# Side-chain changes in a minibinder against an Enterobacterales N-acetyltransferase domain-containing protein

The target is an N-acetyltransferase domain-containing protein from Enterobacterales.

Target sequence: MLTTRSATLAEIQQLYQRIPEFNAAHRLQDLQLRIGDAMHYALIAELDGQPAGFKLGYQTGDDTFYSWLGGVLPAFRRRGVAGRLLEEQERWARTQGFRRLTVKTRNQFRGMLMLLIARHYQIITLEKKGEVADYRLLLEKTL

Starting binder sequence: SYFNKYGLGEDPLQEAITDAEKYAQAKRAGKNVDAFIAVLKERYAALTDEDRREFDEAFRELARQ

Predicted structure:
């Protein structure tokens, strides 16, 4: 059974450390400092009671919520966890009155990009840095 | 799963620039910035020489705002 719940930054940091694609550059205090006094939402997905993935975002503008970090543990991939986390973050942001949700990614992350486009995000900025696969994309959804 | 790769949240240069933006916001608000400075020093030390040059340009632009 796939469920979601709010979580502490400490729980997020512990899952963040277990995602092999991350360099583990953020300690708990780094998460706290980045978020500061901004409204934030720390979200964990669980499959059969086991932590499977997370999303962490915070407010960056009057009506704008930024999806900063997220990941799915390797053993839980290809089970709809990422889509469920995104859906719950959107639902929460909408209930809080946010008008925009933003996400950053790279051109090469085709699975993430396909998920975002299917969920009606639009590319609003492209940064040409390095090879085409490394181009940096900012996407936005009107909530 | 589509959501198994990072966005730019793990891009060292982008993260350093975002931390610099947070520093600038805190400074304008009159808040204590010692923790921001400590983090920025760590981020900067971890950048390549090429990325440090780009960070320096971004940081100068933030200081003009």
């Amino acid at each position: 059974m796939l469920t979601t719940r709010s979580a502490t930054l400490a729980e997020i940091q512990q899952l963040y450390q277990r995602i092999p694609e991350f360099n583990a550059a953020h300690r708990l205090q780094d998460l706290q400092l980045r978020i500061g006094d901004a409204m934030h939402y720390a979200l964990i997905a669980e499959l059969d009671g086991q932590p499977a993935g997370f999303k962490l975002g915070y407010q960056t503008g009057d009506d704008t919520f930024y999806s900063w970090l997220g990941g799915v543990l390797p053993a839980f991939r290809r089970r709809g966890v990422a889509g469920r986390l995104l859906e719950e973050q959107e639902r929460w942001a909408r209930t809080q009155g946010f008008r925009r949700l933003t996400v950053k990614t790279r051109n090469q992350f085709r699975g993430m990009l396909m998920l975002l486009i299917a969920r009606h995000y639009q590319i609003i900025t492209l940064e040409k840095k390095g090879e085409v696969a490394d181009y940096r994309l900012l996407l936005e959804k009107t909530l | 799963s589509y959501f198994n790769k990072y966005g730019l949240g793990e891009d060292p240069l982008q993260e350093a620039i975002t931390d610099a933006e947070k520093y600038a916001q805190a400074k304008r608000a009159g808040k204590n910035v010692d923790a921001f400075i400590a983090v920025l020093k760590e981020r900067y030390a971890a950048l390549t020489d090429e990325d440090r040059r780009e960070f320096d340009e971004a940081f100068r632009e933030l200081a003009r705002q």

All structures and binding effects described here come from computation, not from measurement.

## Glu15Asp

Glu15Asp, when placed in the starting binder, leaves predicted binding about where it was. In the binder's first helix, Glu15 hydrogen-bonds to target His26 and Trp68 and forms a salt bridge with target Arg34. Aspartate, one carbon shorter, loses the Trp68 bond but keeps the His26 bond and the bridge, which may be enough. The starting design remains the baseline, the best so far and the reference for the next variant.

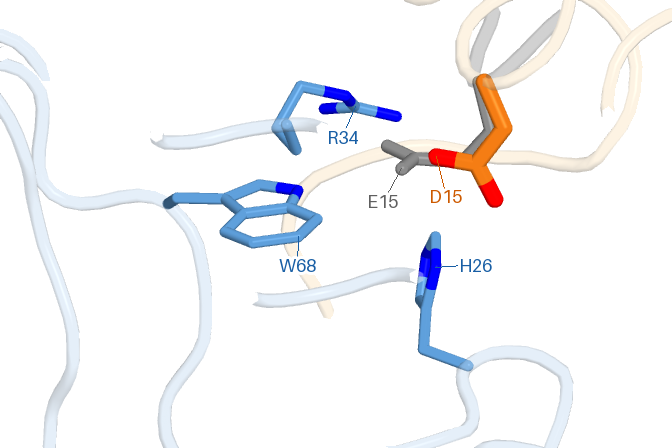
Glu15Asp, with the old side chain in gray, the new one in orange, and target His26, Arg34 and Trp68 in blue. Here and below, any dashes link polar atoms that lie close in one sampled model; some don't hold up in repeat predictions, and the text doesn't count them.

## Phe36Tyr

The binder with Phe36Tyr is predicted to roughly match the baseline. Phe36, in the binder's second helix, rests against target Leu33. Tyrosine preserves that contact and adds a hydrogen bond to the same leucine's backbone. A new bond need not pay off, since both partners must give up water to form it. The change is not kept.

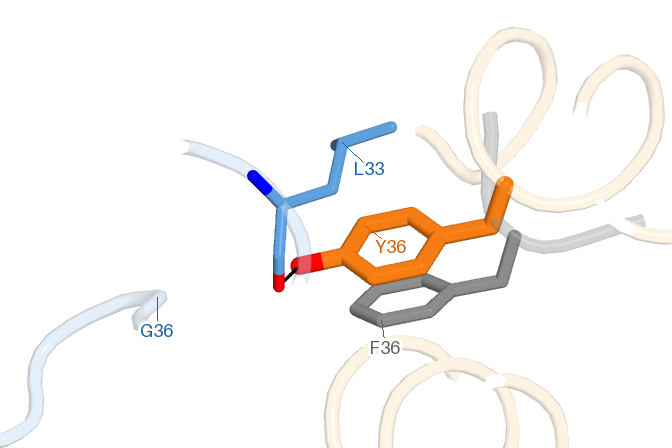
Phe36Tyr beside target Leu33 and Gly36.

## Gly7Trp

If Gly7Trp is introduced, the predicted verdict for binding is essentially no change. Gly7, in the binder's N-terminal loop, has no steady partner, whereas tryptophan lies against target Arg106 and Phe109. The cost of restraining a flexible loop may offset the added contact. Glycine stays.

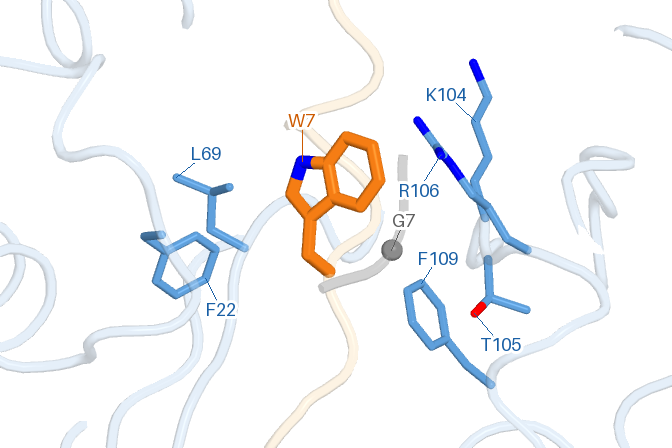
Gly7Trp among target residues including Arg106 and Phe109.

## Arg43Ala

Carrying Arg43Ala, the binder is predicted to interact far more weakly than the baseline does. From the second helix, binder Arg43 hydrogen-bonds to target His26 and the backbone of target Ala25, and pairs with target Asp30. Alanine's methyl group can do none of this, and the variant cannot be placed reliably on the target. The arginine looks like an anchor and is retained.

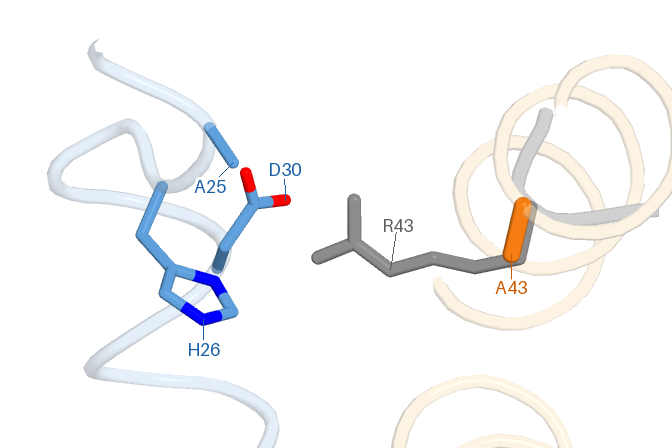
Arg43Ala with target Ala25, His26 and Asp30.

## Tyr6Gly

Once Tyr6Gly is introduced, the predicted interaction strengthens. Binder Tyr6 leans on target Phe109, while glycine only grazes target Glu21. The surrounding loop rearranges, however: binder Asn4 takes over the Phe109 contact, and binder Leu8 meets target Val103 and forms a main-chain hydrogen bond with target Gly70.

Glycine's backbone freedom may let the loop settle better, enough to outweigh binder Glu15 losing its bonds to target Arg34 and Trp68. This variant becomes the baseline.

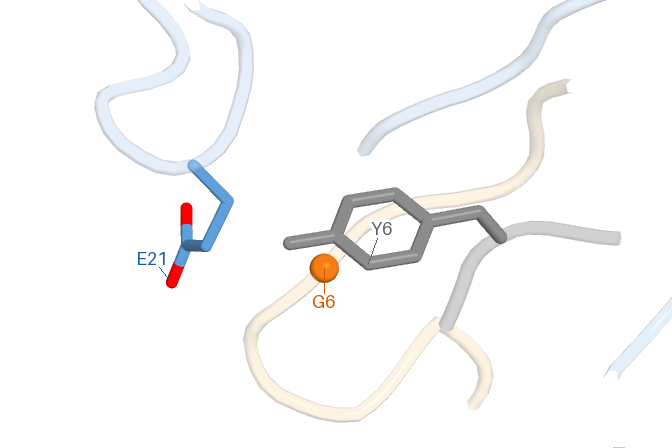
Tyr6Gly near target Glu21, with the old binder laid onto the new pose.

## Gly6Asn

Gly6Asn, when placed in the baseline, shifts predicted binding unfavorably. Asparagine brushes target Glu21, Phe22 and Phe109 without engaging them firmly. Binder Glu15 recovers its bonds, but binder Leu8 loses its main-chain bond to target Gly70, and binder Glu10 its bond to target Trp68. This partial reversal suggests that, in this background, the loop arrangement glycine allows is the more valuable. Gly6 stays.

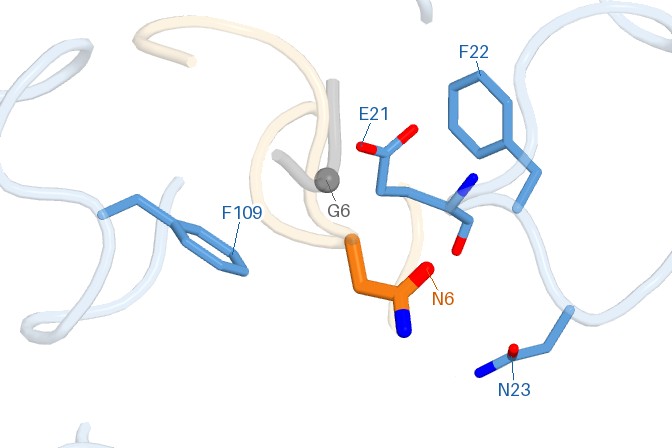
Gly6Asn near target Glu21, Phe22 and Phe109, with the old binder laid onto the new pose.

## Tyr2Ile

The binder with Tyr2Ile performs about like the baseline in predicted binding. Near the binder's N-terminus, Tyr2 sits against target Ala82, Met112 and Leu115. Isoleucine keeps the first two and trades Leu115 for target Gly111. This nonpolar patch seems to accept either a ring or a branched chain. The baseline is unchanged.

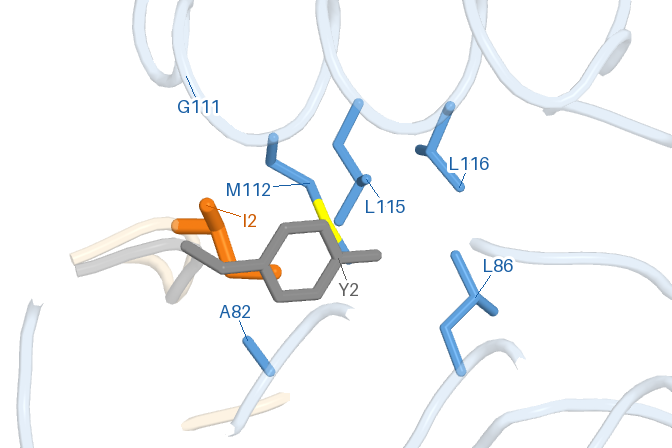
Tyr2Ile with target Ala82, Gly111, Met112 and Leu115.

## Phe36Lys

If Phe36Lys is introduced, the prediction is a large impairment of binding. The binder's phenyl ring covers target Leu33, but lysine hardly reaches it. Binder Glu42 also ends up near target Asp30, bringing like charges together. A flexible, charged side chain is probably a poor substitute for a broad nonpolar face against leucine. The change is dropped.

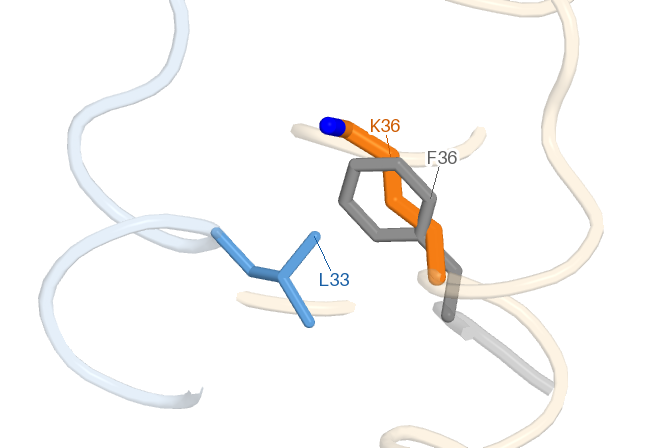
Phe36Lys beside target Leu33.

## Asn4Ile

Carrying Asn4Ile, the binder forms a weaker modelled interaction than the baseline. Asn4, in the binder's loop, contacts target Phe109. Isoleucine goes instead to target Ala82, Gly111 and Met112, and binder Leu8 loses touch with target Val103. The greasier side chain may draw the loop out of a better arrangement, so asparagine is kept.

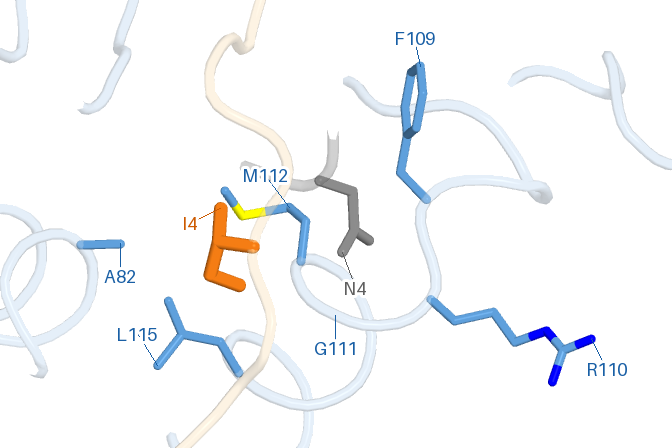
Asn4Ile with target Ala82, Phe109, Gly111 and Met112.

## Thr18Gly

Once Thr18Gly is introduced, the computed interaction grows stronger. Thr18, in the binder's first helix, presses against target Arg34, which glycine only skims. Elsewhere, binder Glu15 regains a backbone hydrogen bond with Arg34, binder Lys5 gains one with target Arg77, and binder Phe3 reaches target Leu115.

Glycine usually destabilizes a helix, so this is no general recipe. Here, removing the branched side chain may give target Arg34 room and let the binder sit differently. The baseline now carries Tyr6Gly + Thr18Gly.

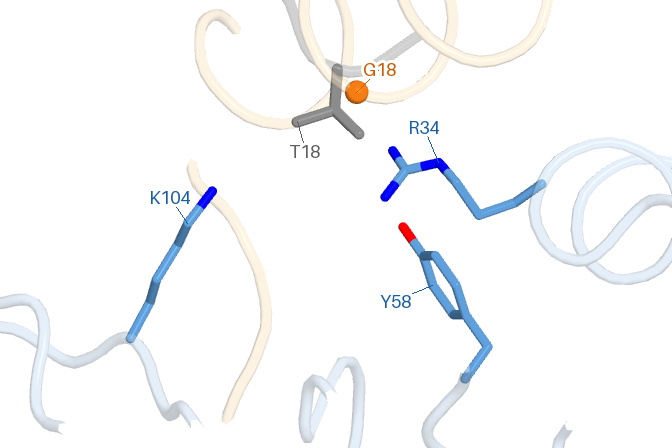
Thr18Gly with target Arg34, Tyr58 and Lys104.

## Lys5Arg

Lys5Arg, when placed in the baseline, has little effect on predicted binding. The loop keeps its positive charge, but arginine only brushes target Glu21. The backbone bond to target Arg77 disappears, as does binder Phe3's contact with target Leu115, suggesting that neither contributes much. Lysine stays.

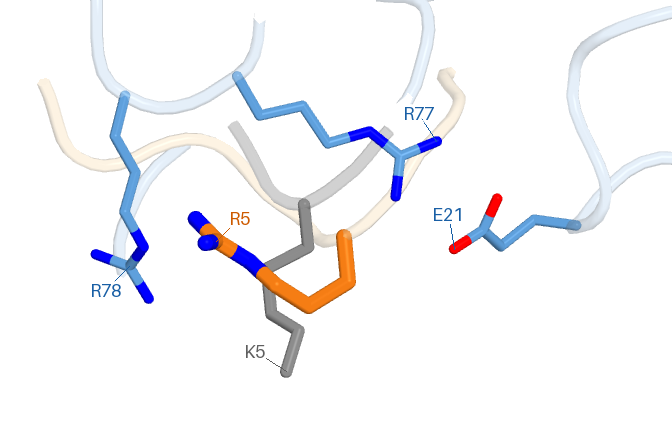
Lys5Arg with target Glu21, Arg77 and Arg78.

## Phe3His

The binder with Phe3His is expected to bind about as well as the baseline. Binder Phe3 lies against target Leu115, whereas the more polar histidine finds no lasting partner. Binder Lys5 also loses its bond to target Arg77. Again these loop contacts appear dispensable, and the baseline stands.

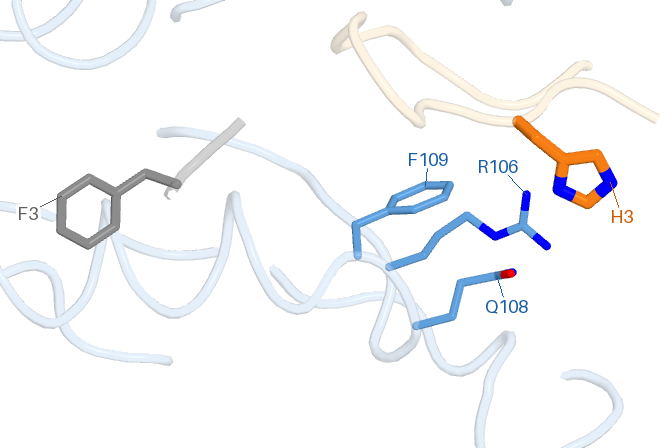
Phe3His with target Arg106, Gln108 and Phe109, the old binder laid onto the new pose.

## Gln14Arg + Glu15Lys + Lys22Tyr

If Gln14Arg + Glu15Lys + Lys22Tyr is introduced, the predicted verdict is severe impairment. All three sit in the binder's first helix. In the baseline, Gln14 lies at the edge of target Arg34, Lys104 and Arg136, and Glu15 bonds to target His26 and Arg34. Lys22 hydrogen-bonds to the backbone of target Arg34 and rests against that residue and target Tyr58.

The variant has no dependable modelled placement, so its contacts cannot be read. Adding positive charge opposite a basic surface plausibly causes repulsion, but no single change can be blamed. None is kept.

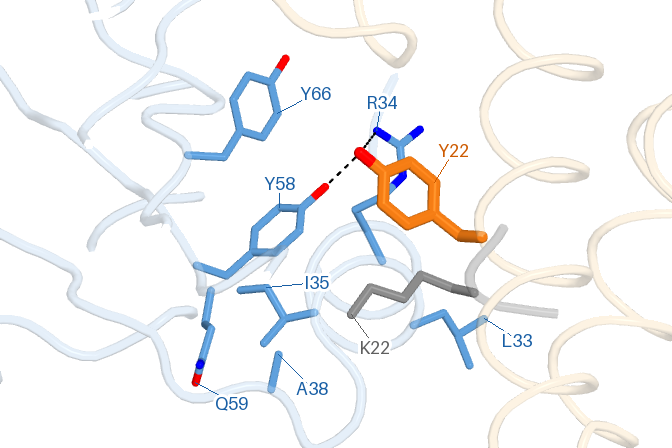
Lys22Tyr among target residues including Arg34, Ile35 and Tyr58.

## Gly6Asn + Phe36Tyr + Val39Leu

Carrying Gly6Asn + Phe36Tyr + Val39Leu, the binder forms a stronger predicted interaction than the baseline. In its second helix, Val39 only skims target Arg27, Asp30 and Leu33, whereas the longer leucine fits against Asp30 and Leu33. Binder Tyr36 keeps the ring on Leu33 and bonds to its backbone. In the binder's loop, Asn6 gives up glycine's main-chain bond with target Val72 and just grazes target Met112.

On earlier baselines, Gly6Asn alone is unfavorable and Phe36Tyr alone is neutral. Fuller packing around target Leu33 is a reasonable explanation, but Val39Leu is not tested alone and the background has changed, so the credit belongs to the set. All three join Thr18Gly in the new baseline.

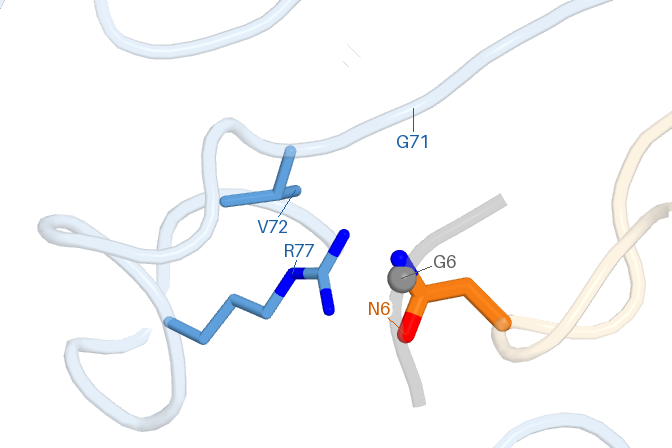
Gly6Asn with target Gly71, Val72 and Arg77, the old binder laid onto the new pose.

## Leu39Lys

Once Leu39Lys is introduced, the modelled interaction weakens sharply. The binder's new lysine forms a salt bridge with target Asp30, but it loses leucine's contact with target Leu33 and approaches the positive target Arg27. The bridge apparently cannot repay the lost nonpolar packing and the repulsion. Leucine stays.

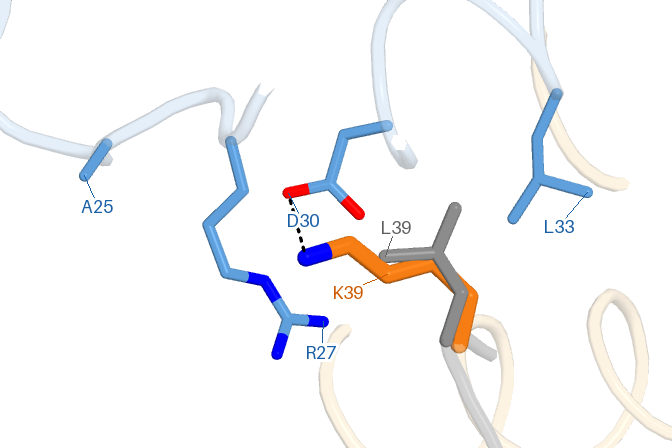
Leu39Lys with target Ala25, Arg27, Asp30 and Leu33.

## Lys31Arg

Lys31Arg, when placed in the baseline, leaves computed binding much as it was. From the loop between the binder's first two helices, either residue forms a salt bridge with target Asp37. The site seems indifferent to which group supplies the charge, and lysine is retained.

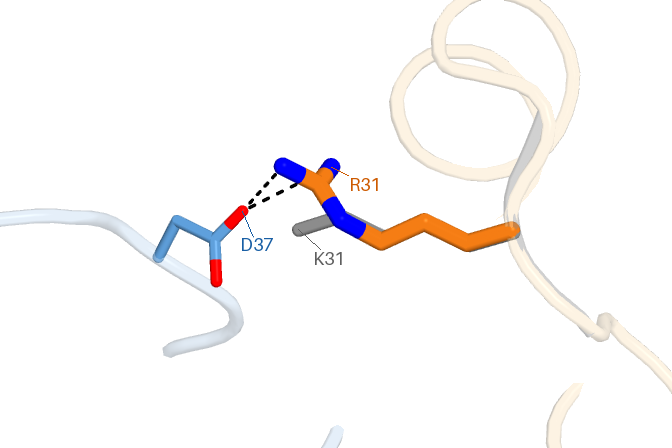
Lys31Arg beside target Asp37.

## Tyr36Val

The binder with Tyr36Val is predicted to underperform the baseline by a wide margin. Valine scarcely reaches target Leu33 and cannot make tyrosine's bond to its backbone. The binder shifts, and its Leu8 leaves target Gly70 and Met112, although its Glu15 regains bonds to target Arg34 and Trp68. Since phenylalanine matches tyrosine in the starting design, the missing ring probably matters more than the missing hydroxyl. Tyrosine stays.

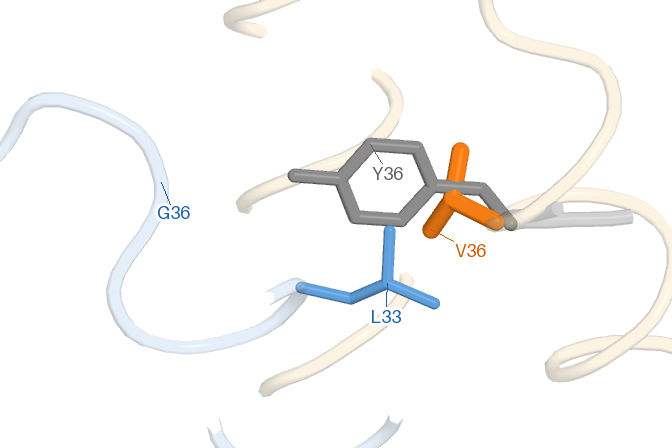
Tyr36Val beside target Leu33 and Gly36.

## Phe3Leu + Gly7Ala + Leu39Val

If Phe3Leu + Gly7Ala + Leu39Val is introduced, binding is expected to suffer greatly. Binder Phe3 has no steady partner in this baseline, while leucine nestles against target Ala82, Met112 and Leu115. Binder Ala7 loses glycine's faint contacts with target Phe109 and Met112, and binder Val39 retains only a light touch on target Arg27, Asp30 and Leu33. The binder moves, and its Glu10 lets go of target Arg34 and Tyr66.

Thinner packing in the second helix and a stiffer loop could both contribute, but their effects cannot be separated. The set is dropped.

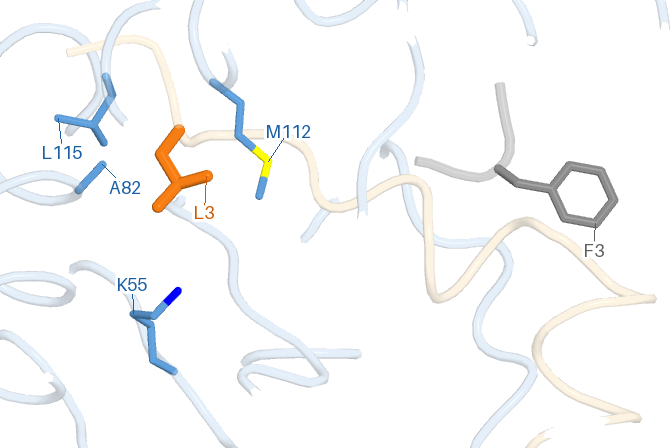
Phe3Leu with target Lys55, Ala82, Met112 and Leu115, the old binder laid onto the new pose.

## The best design: Tyr6Asn + Thr18Gly + Phe36Tyr + Val39Leu

The best design differs from the start at these four positions. It is predicted to bind far better, and its interface is modelled with confidence.

Final binder sequence: SYFNKNGLGEDPLQEAIGDAEKYAQAKRAGKNVDAYIALLKERYAALTDEDRREFDEAFRELARQ

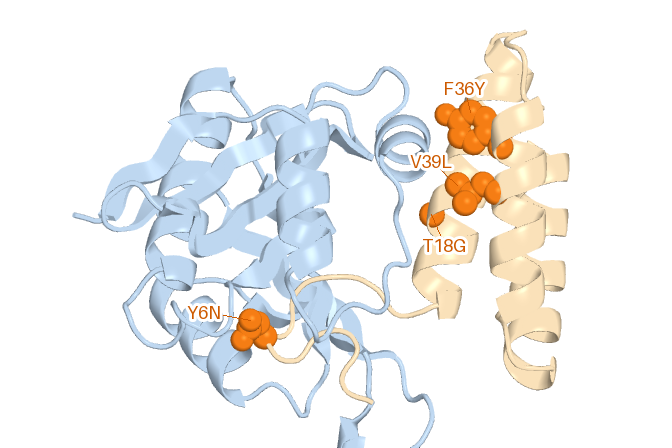
The whole final complex, with the target in pale blue, the binder in pale orange, and side chains that differ from the start as orange spheres.

## What this target wants from a binder

The predictions favor a second helix that surrounds target Leu33 with nonpolar surface: an aromatic ring at binder position 36 and leucine at 39, alongside Ala35. They also favor keeping binder Arg43, which bonds to target Ala25 and His26. Lysine at 36 or 39, valine at 36 and alanine at 43 each carry a large predicted penalty.

In and just before the first helix, the favored design offers acidic side chains. Binder Glu10 and Asp19 pair with target Arg34, binder Asp11 pairs with target Arg136, and binder Glu15 bonds to target His26. Glycine is preferred to threonine at binder position 18. Extra positive charge here looks risky, though that evidence comes from a combined change. Further salt bridges join binder Lys31 to target Asp37, binder Glu42 to target Arg27, and binder Asp51 and Glu54 to target Lys129. Of these, only position 31 is varied, and arginine serves equally well.

In the binder's N-terminal loop, Leu8 lies against target Gly70 and Met112, but extra hydrophobic bulk nearby earns no predicted reward: tryptophan at 7 is neutral, isoleucine at 4 is unfavorable, and tyrosine at 6 trails glycine. Changes in this loop often rearrange other contacts, so each is best judged against the whole interface.